# Reviewing a minibinder against a DUF1642 domain-containing protein

The target is a DUF1642 domain-containing protein, and the sequence used here may be just one of its domains. The site combines a helical face, where nonpolar side chains sit among polar ones, with neighboring strands and a short helix near the end of the chain.

Target sequence: MKEIEELKDRLRNEMVTRMDDSDIVDILTVLQRVEEEIDDWKQSHDKVARALEKSERDHKETMDLLHDTSKSQVQRIEVAELILNLFEVGKKYKIITFDTDYGYTEQKCFVKGKTEERLLLDIYEPFETKGCWIHWTELDAIKEIE

Starting binder: QSRRRLSREALERAAEELAERVRARGGRLDFDDTAEFLRYAKIFVRNGGDPELQELIREFARAVERAQQ

Backbone model:
Amino acid sequence: MKEIEELKDRLRNEMVTRMDDSDIVDILTVLQRVEEEIDDWKQSHDKVARALEKSERDHKETMDLLHDTSKSQVQRIEVAELILNLFEVGKKYKIITFDTDYGYTEQKCFVKGKTEERLLLDIYEPFETKGCWIHWTELDAIKEIE
Amino acid sequence: QSRRRLSREALERAAEELAERVRARGGRLDFDDTAEFLRYAKIFVRNGGDPELQELIREFARAVERAQQ
Repeated sequence: MKEIEELKDRLRNEMVTRMDDSDIVDILTVLQRVEEEIDDWKQSHDKVARALEKSERDHKETMDLLHDTSKSQVQRIEVAELILNLFEVGKKYKIITFDTDYGYTEQKCFVKGKTEERLLLDIYEPFETKGCWIHWTELDAIKEIE
Repeated sequence: QSRRRLSREALERAAEELAERVRARGGRLDFDDTAEFLRYAKIFVRNGGDPELQELIREFARAVERAQQ
């Protein structure tokens, strides 16, 4: 940029002494166009550089969210295991759950199976429901039955 | 929705009280023992994995296990 400006200044000075004015104007016009093209290239490069920086930030934010989500899932599964370890498959329990129609209800159940976060129960009091899946967060209290 | 931090001493006392209650029942779990435990576990999951609540949940689980032995 500086070198082009210096050349332009020299060519303007030569207009006074040697070259035809039309030739000097043509050369200065070409140099001006070259400067504009360099500036356009620089602006395009800066735009791409900013877009790349944004993309890198967005990628990092996404990776951080995925990492935090994965850590939260591992912690949740650990807590679920601690809760589900209160139950033995093949044993009977009383549980308290919340029902939108009846409120907090006490139910007698038999544990058929366990997964990571759920129990498979046969509920036999007060109402019989076989093969009921209950997520551990649905439990409000637990009591062993003899 | 501020979270309360529990001191290590408060966690240990809560776990000992739970174990004593379960022992007094011959090692059987009762609703009072498990309602508080489940409440803290749900708060932990809802609030994104507070390490102090997680340790409290572990201490309660250990206390129950000891009391049933």

The minibinder has 69 residues, and every residue numbered above 69 below belongs to the target. The binder meets the site mainly through its second and third helices and the loop leading into the second. All structures are models, and each verdict on binding is a prediction computed from the modeled interface, not a measurement. Each candidate is built from, and compared with, the best design so far.

## F44I, Q54T and R58Y

With F44I, Q54T and R58Y, predicted binding is about the same. Ile44 keeps the contact that Phe44 makes with target Gln75 but loses Val79. On the third helix, Thr54 hydrogen-bonds to Gln75 instead of Glu78, while Tyr58 trades arginine's salt bridge to Glu78 for a hydrogen bond and contact with Leu82. Gains and losses may cancel, and the starting design stays.

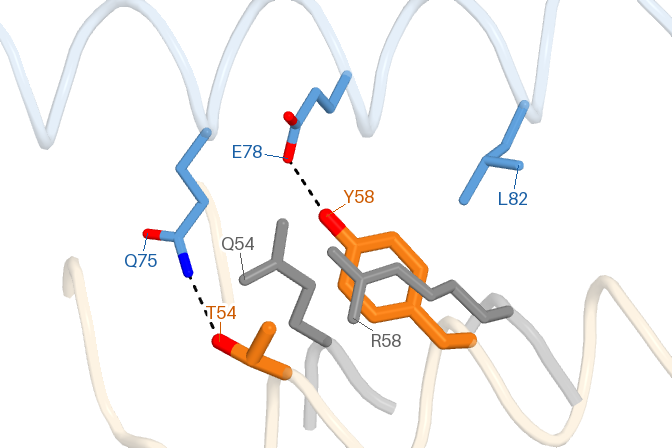
R58Y and Q54T beside target Gln75, Glu78 and Leu82, with old side chains gray, new ones orange and target residues blue. Here and below, any dashes link polar atoms that lie close in one sampled model; the description keeps to bonds found in a majority of the models.

## L29P and G49D

L29P and G49D make predicted binding much weaker, and the model cannot place the binder reliably. Loop residue Leu29 normally rests against target Leu86 and Glu144 and shares a backbone hydrogen bond with the latter. Proline lacks an amide hydrogen and restricts the backbone, which could disrupt that pairing. Aspartate at 49 also adds charge to a loop that only grazes Gln75, so either mutation could be responsible.

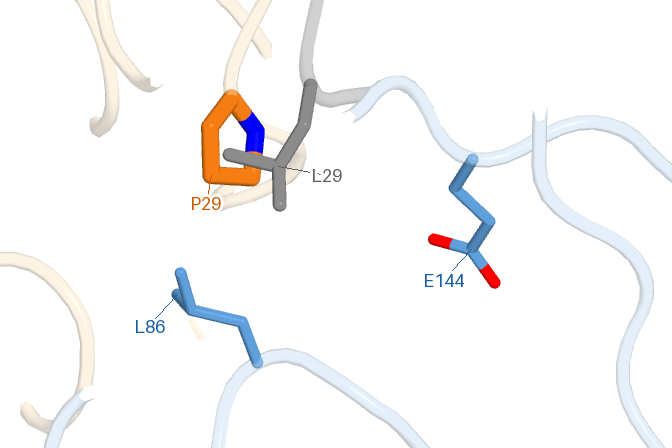
L29P with target Leu86 and Glu144.

## D30Q and L38F

Predicted binding is weaker with D30Q and L38F. Neutral Gln30 gives up the loop's salt bridge to target Lys143. On the second helix, Phe38 keeps leucine's contacts with Ile83 and the stretch from Leu139 to Ile142, and adds Leu86. However, binder Leu29 loses its backbone bond to Glu144, and Phe31 loses Lys94. The larger ring may be nudging this end of the binder out of place.

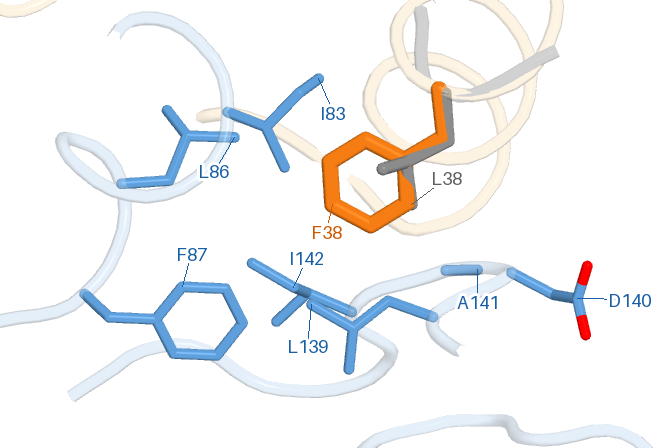
L38F among target Ile83, Leu86, Phe87 and Leu139 through Ile142.

## L38M and K42H

L38M with K42H gives stronger predicted binding. Flexible Met38 retains target Ile83, Leu139 and Asp140, and reaches Trp136 in place of Ala141 and Ile142. One turn along, His42 replaces lysine's salt bridge to Asp140 with a hydrogen bond and still bonds to the Leu139 backbone. The contacts show no obvious net gain, and neither mutation can be credited alone. Both carry forward.

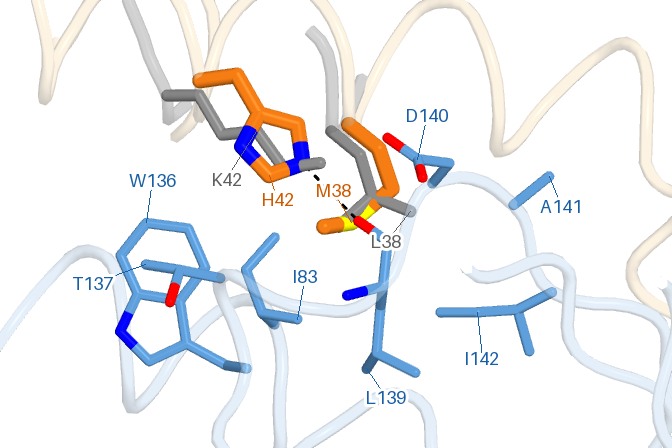
L38M and K42H near target Ile83, Trp136, Thr137 and Leu139 through Ile142.

## F31D and V45A

After F31D and V45A, predicted binding is much weaker, with no dependable docking arrangement. Phe31, early in the second helix, lies across target Lys94, Ile95, Ile96, Glu106 and Ala141 through Lys143. A small, charged aspartate is unlikely to cover that surface, and alanine at 45 offers less to Trp136 than valine does.

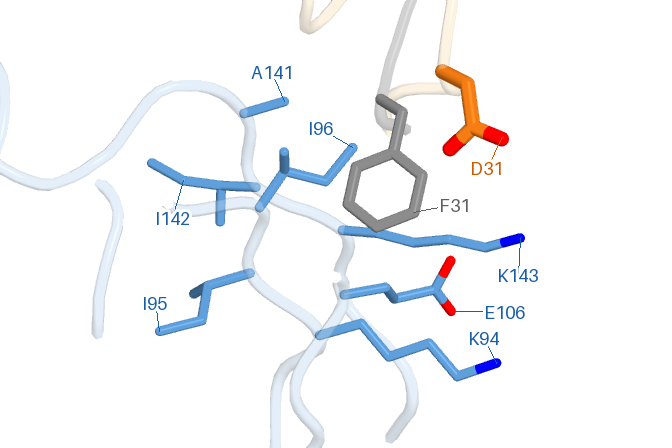
F31D, overlaid on the earlier design's pose, with target Lys94 through Ile96, Glu106 and Ala141 through Lys143.

## T34R and G49F

The pair T34R and G49F leaves predicted binding much weaker and the binder's position uncertain. Thr34, on the second helix, both nestles against target Ile142 and hydrogen-bonds to its backbone, a close fit that long arginine may struggle to reproduce. Phenylalanine also adds bulk to the loop near Gln75, and this candidate cannot separate the two effects.

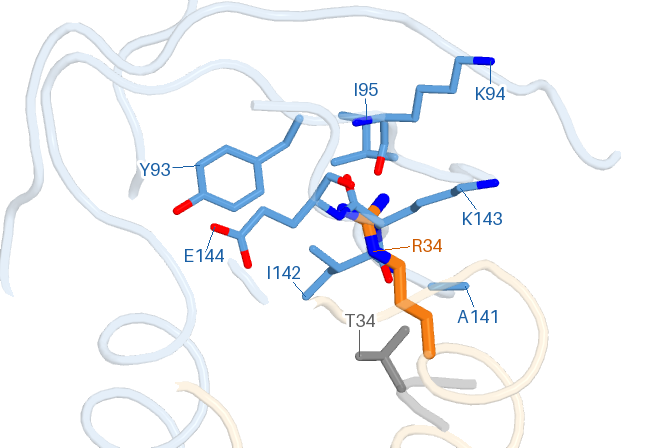
T34R, overlaid on the earlier design's pose, with target Tyr93 through Ile95 and Ala141 through Glu144.

## T34L and R58E

Combining T34L and R58E, the candidate has much weaker predicted binding and no trustworthy pose. Leucine lacks the hydroxyl that threonine can offer the Ile142 backbone. Glutamate at 58 puts a negative charge where arginine pairs with target Glu78, plausibly turning attraction into repulsion.

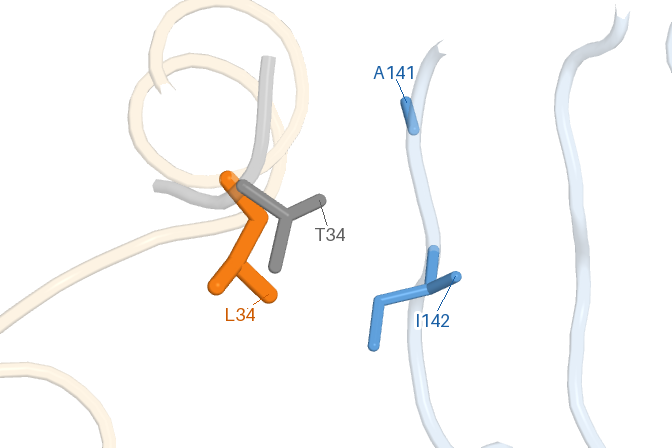
T34L beside target Ala141 and Ile142.

## F37L, G49F and V64M

F37L, G49F and V64M together yield stronger predicted binding. On the second helix, Leu37 keeps target Ile83 but gives up Leu86. Met64 on the third helix now covers Leu86, which valine only brushes, and binder Gln68 gains a hydrogen bond to its backbone. Phe49 spreads over Ser72, Gln75 and Arg76, where glycine contributes little. Wider coverage of the helical face may explain the gain, and it suggests that T34R was the main problem in the earlier pairing with G49F. All three mutations are kept.

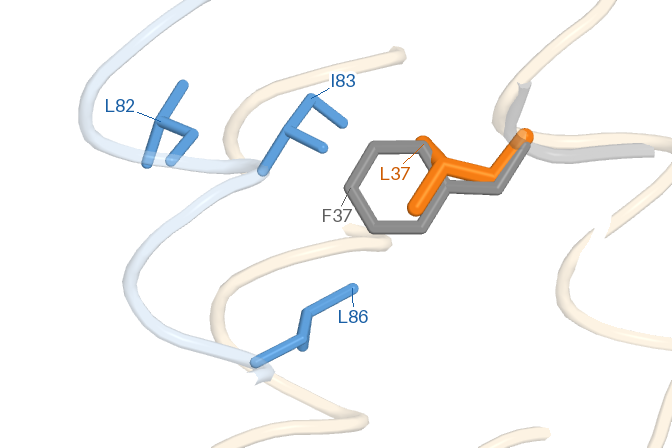
F37L with target Leu82, Ile83 and Leu86.

## F31L, A35M and F49K

Under F31L, A35M and F49K, predicted binding becomes much weaker, and no convincing complex emerges. Two aromatic rings disappear at once, one from the target's strands and one from the surface around Gln75. Lys49 could also be repelled by Arg76, while Met35 adds bulk where alanine just skims Asp140 and Ala141. Their individual costs are unknown.

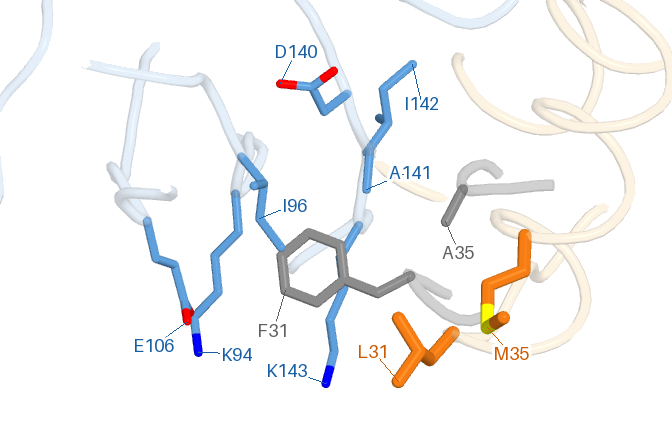
F31L and A35M, overlaid on the earlier design's pose, with target Lys94, Ile96, Glu106 and Asp140 through Lys143.

## M38I and A61G

Predicted binding grows stronger with M38I and A61G. Branched Ile38 keeps target Ile83, Leu139 and Asp140, exchanging Trp136 for Ile142. Gly61, on the third helix, largely withdraws from Leu82. Binder Leu37 now reaches Leu86 and Ala41 regains Ile83, although the Asp30 salt bridge and the Leu29 backbone bond are lost. The more compact side chains may let the helices settle better against the nonpolar face. This becomes the best design so far.

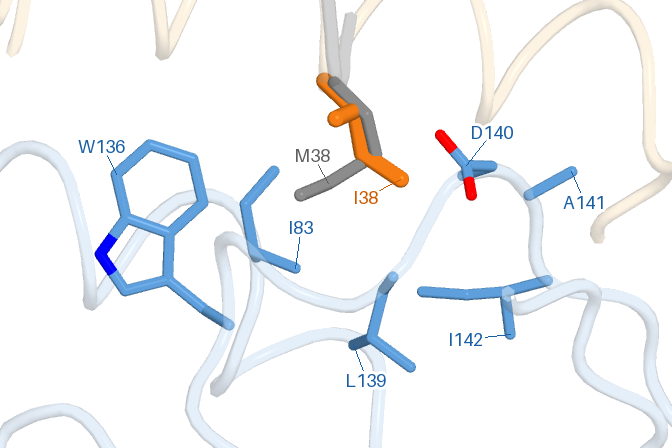
M38I among target Ile83, Trp136 and Leu139 through Ile142.

## R39Q and Q54M

R39Q plus Q54M results in much weaker predicted binding. Position 39, on the second helix, has no lasting target contact with either residue. Met54 touches Glu78 and Val79 but cannot replace glutamine's hydrogen bond to Glu78. Binder Leu37 also loses Leu86, Phe44 loses Leu82 and His42 loses Trp136. The polar links at Leu29 and Asp30 return, apparently without making up for these losses.

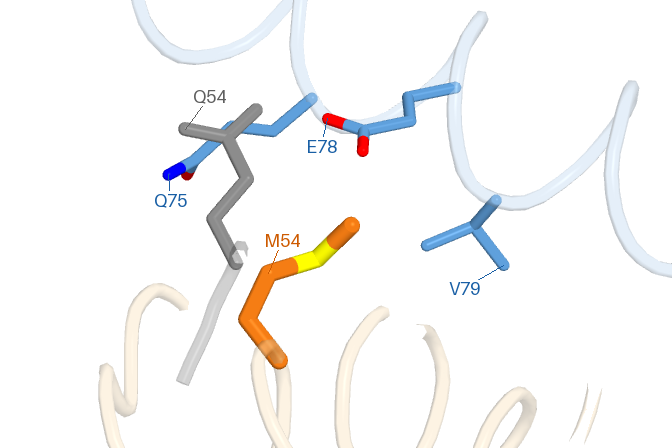
Q54M with target Gln75, Glu78 and Val79, the old binder superimposed on the new pose.

## T34R, H42K and Q54M

For T34R, H42K and Q54M, predicted binding is much weaker, and the binder finds no well-defined position. The mutations remove the threonine at target Ile142, the histidine against Trp136 and Thr137, and the glutamine bonded to Glu78. Without a reliable structure, the loss cannot be traced to one of them.

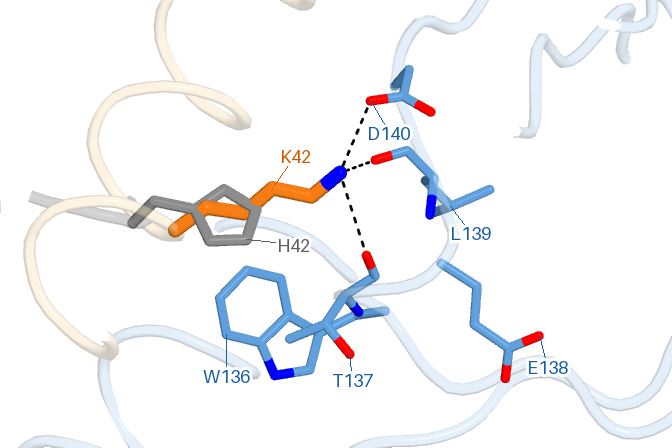
H42K beside target Trp136 through Asp140.

## T34R, A35T and H42K

The set T34R, A35T and H42K gives weaker predicted binding. Arg34 still touches target Ile142 but now hydrogen-bonds to the Leu86 backbone, while Thr35 takes over the bond to Ile142. Lys42 keeps Trp136 and Thr137 and adds backbone bonds to Thr137 and Leu139. Meanwhile, binder Leu29 loses both Leu86 and Glu144, and Phe31 loses Lys94, suggesting that arginine fits at the expense of the neighboring loop.

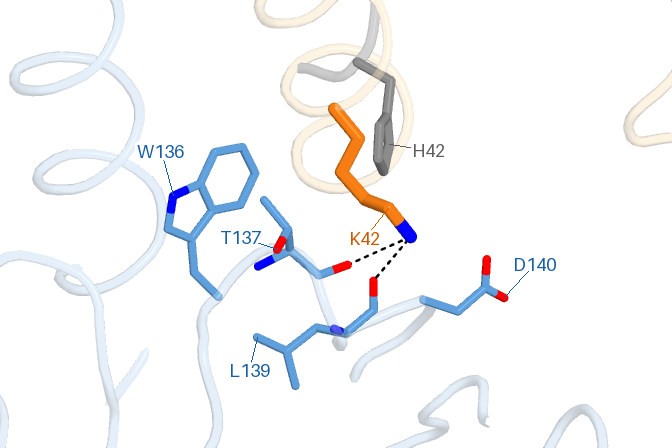
H42K with target Trp136, Thr137, Leu139 and Asp140.

## F31D and R39Q

With F31D and R39Q, predicted binding is much weaker. Asp31 retains only target Lys143 from phenylalanine's broad footprint, and binder Leu29 and Thr34 lose packing too. Gln39 again stays clear of the target, so the missing ring is the likelier cause, though it is not tested alone.

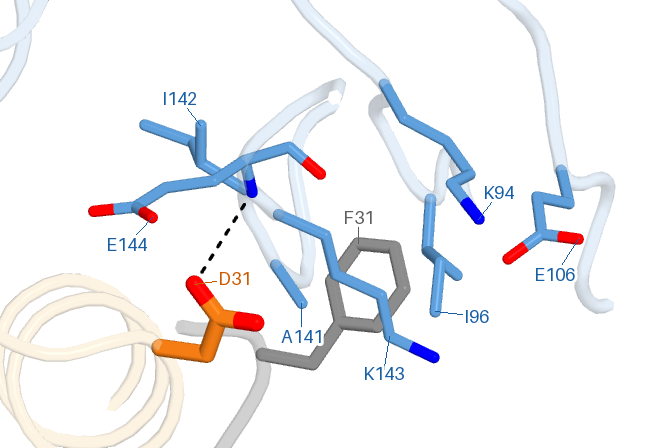
F31D with target Lys94, Ile96, Glu106 and Ala141 through Glu144.

## H42K and Q54M

Pairing H42K with Q54M makes predicted binding much weaker. Lys42 gains a salt bridge to target Asp140 and backbone bonds to Thr137 and Leu139. Met54 lies against Gln75, Glu78 and Val79, but the hydrogen bond to Glu78 is gone. As in the pairing with R39Q, Leu37 loses Leu86 and Phe44 loses Leu82. This repetition points to Q54M unsettling the fit along the helical face.

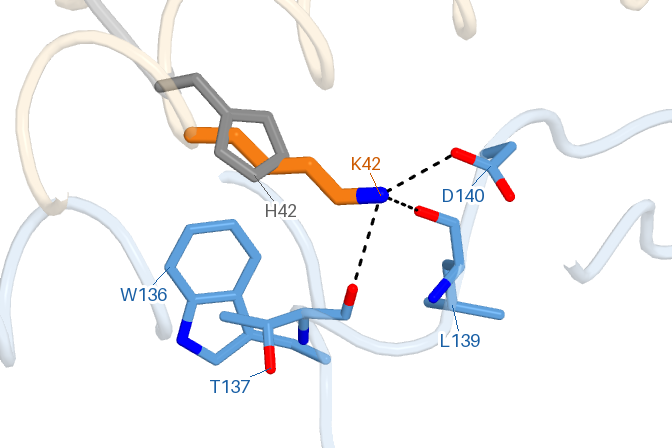
H42K near target Trp136, Thr137, Leu139 and Asp140.

## T34R and A35T

T34R with A35T produces much weaker predicted binding. Arg34 again bonds to the target's Leu86 backbone and Thr35 to that of Ile142, while binder Leu29 loses its packing and Phe31 leaves Lys94. The same pair costs less when H42K accompanies it, so lysine at 42 appears to help in this setting, perhaps through its backbone hydrogen bonds.

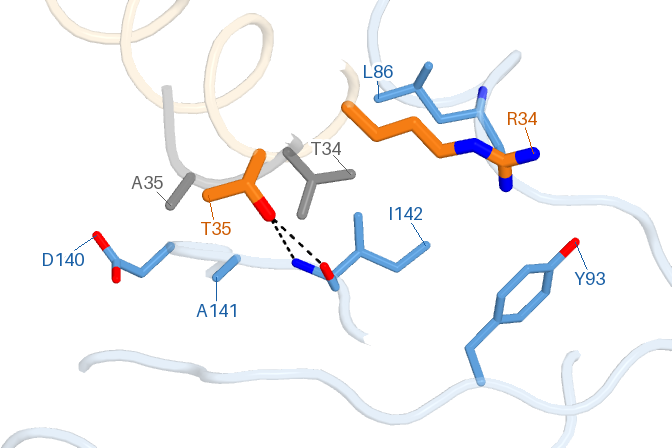
T34R and A35T with target Leu86, Tyr93 and Asp140 through Ile142.

## The final design

The best design overall is the candidate that adds M38I and A61G. It differs from the start by F37L, L38I, K42H, G49F, A61G and V64M. Its predicted binding is much stronger than the starting binder's, and its interface is modeled with confidence.

Final binder: QSRRRLSREALERAAEELAERVRARGGRLDFDDTAELIRYAHIFVRNGFDPELQELIREFGRAMERAQQ

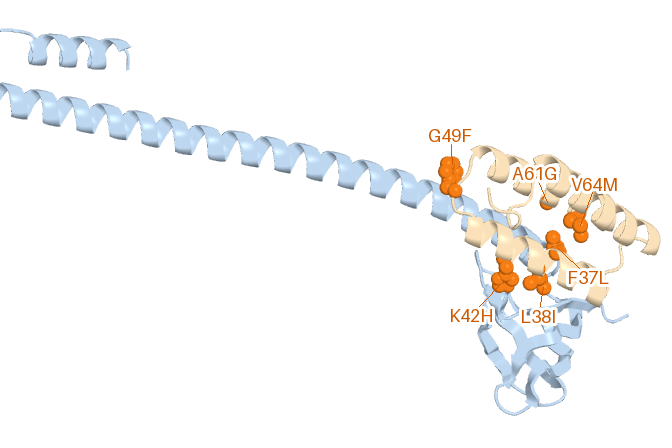
The final complex, with the target pale blue, the binder pale orange and side chains that differ from the start as orange spheres.

## What this target wants

The predictions favor a phenylalanine at binder position 31, spread across the target's strands, and a small hydrogen-bonding threonine at 34 against Ile142. Medium aliphatic residues at 37 and 38 suit the surface around Ile83, with Leu29 covering Leu86 and Glu144. Ala41, His42 and Val45 meet Trp136, although the preference for histidine over lysine depends on context. Along the helical face, the favored design puts Phe44 and Ile57 on Val79 and Leu82, an aromatic ring at 49 near Gln75, and polar Gln54 and Arg58 at Glu78.

The models argue against replacing the ring at 31, putting larger residues at 34 or using methionine at 54. Proline at 29, phenylalanine at 38 and glutamate at 58 also warrant caution. Every candidate changes several residues, so most of these preferences are inferences. Together they suggest that preserving the fit across both the strands and the helical face matters more than adding a salt bridge.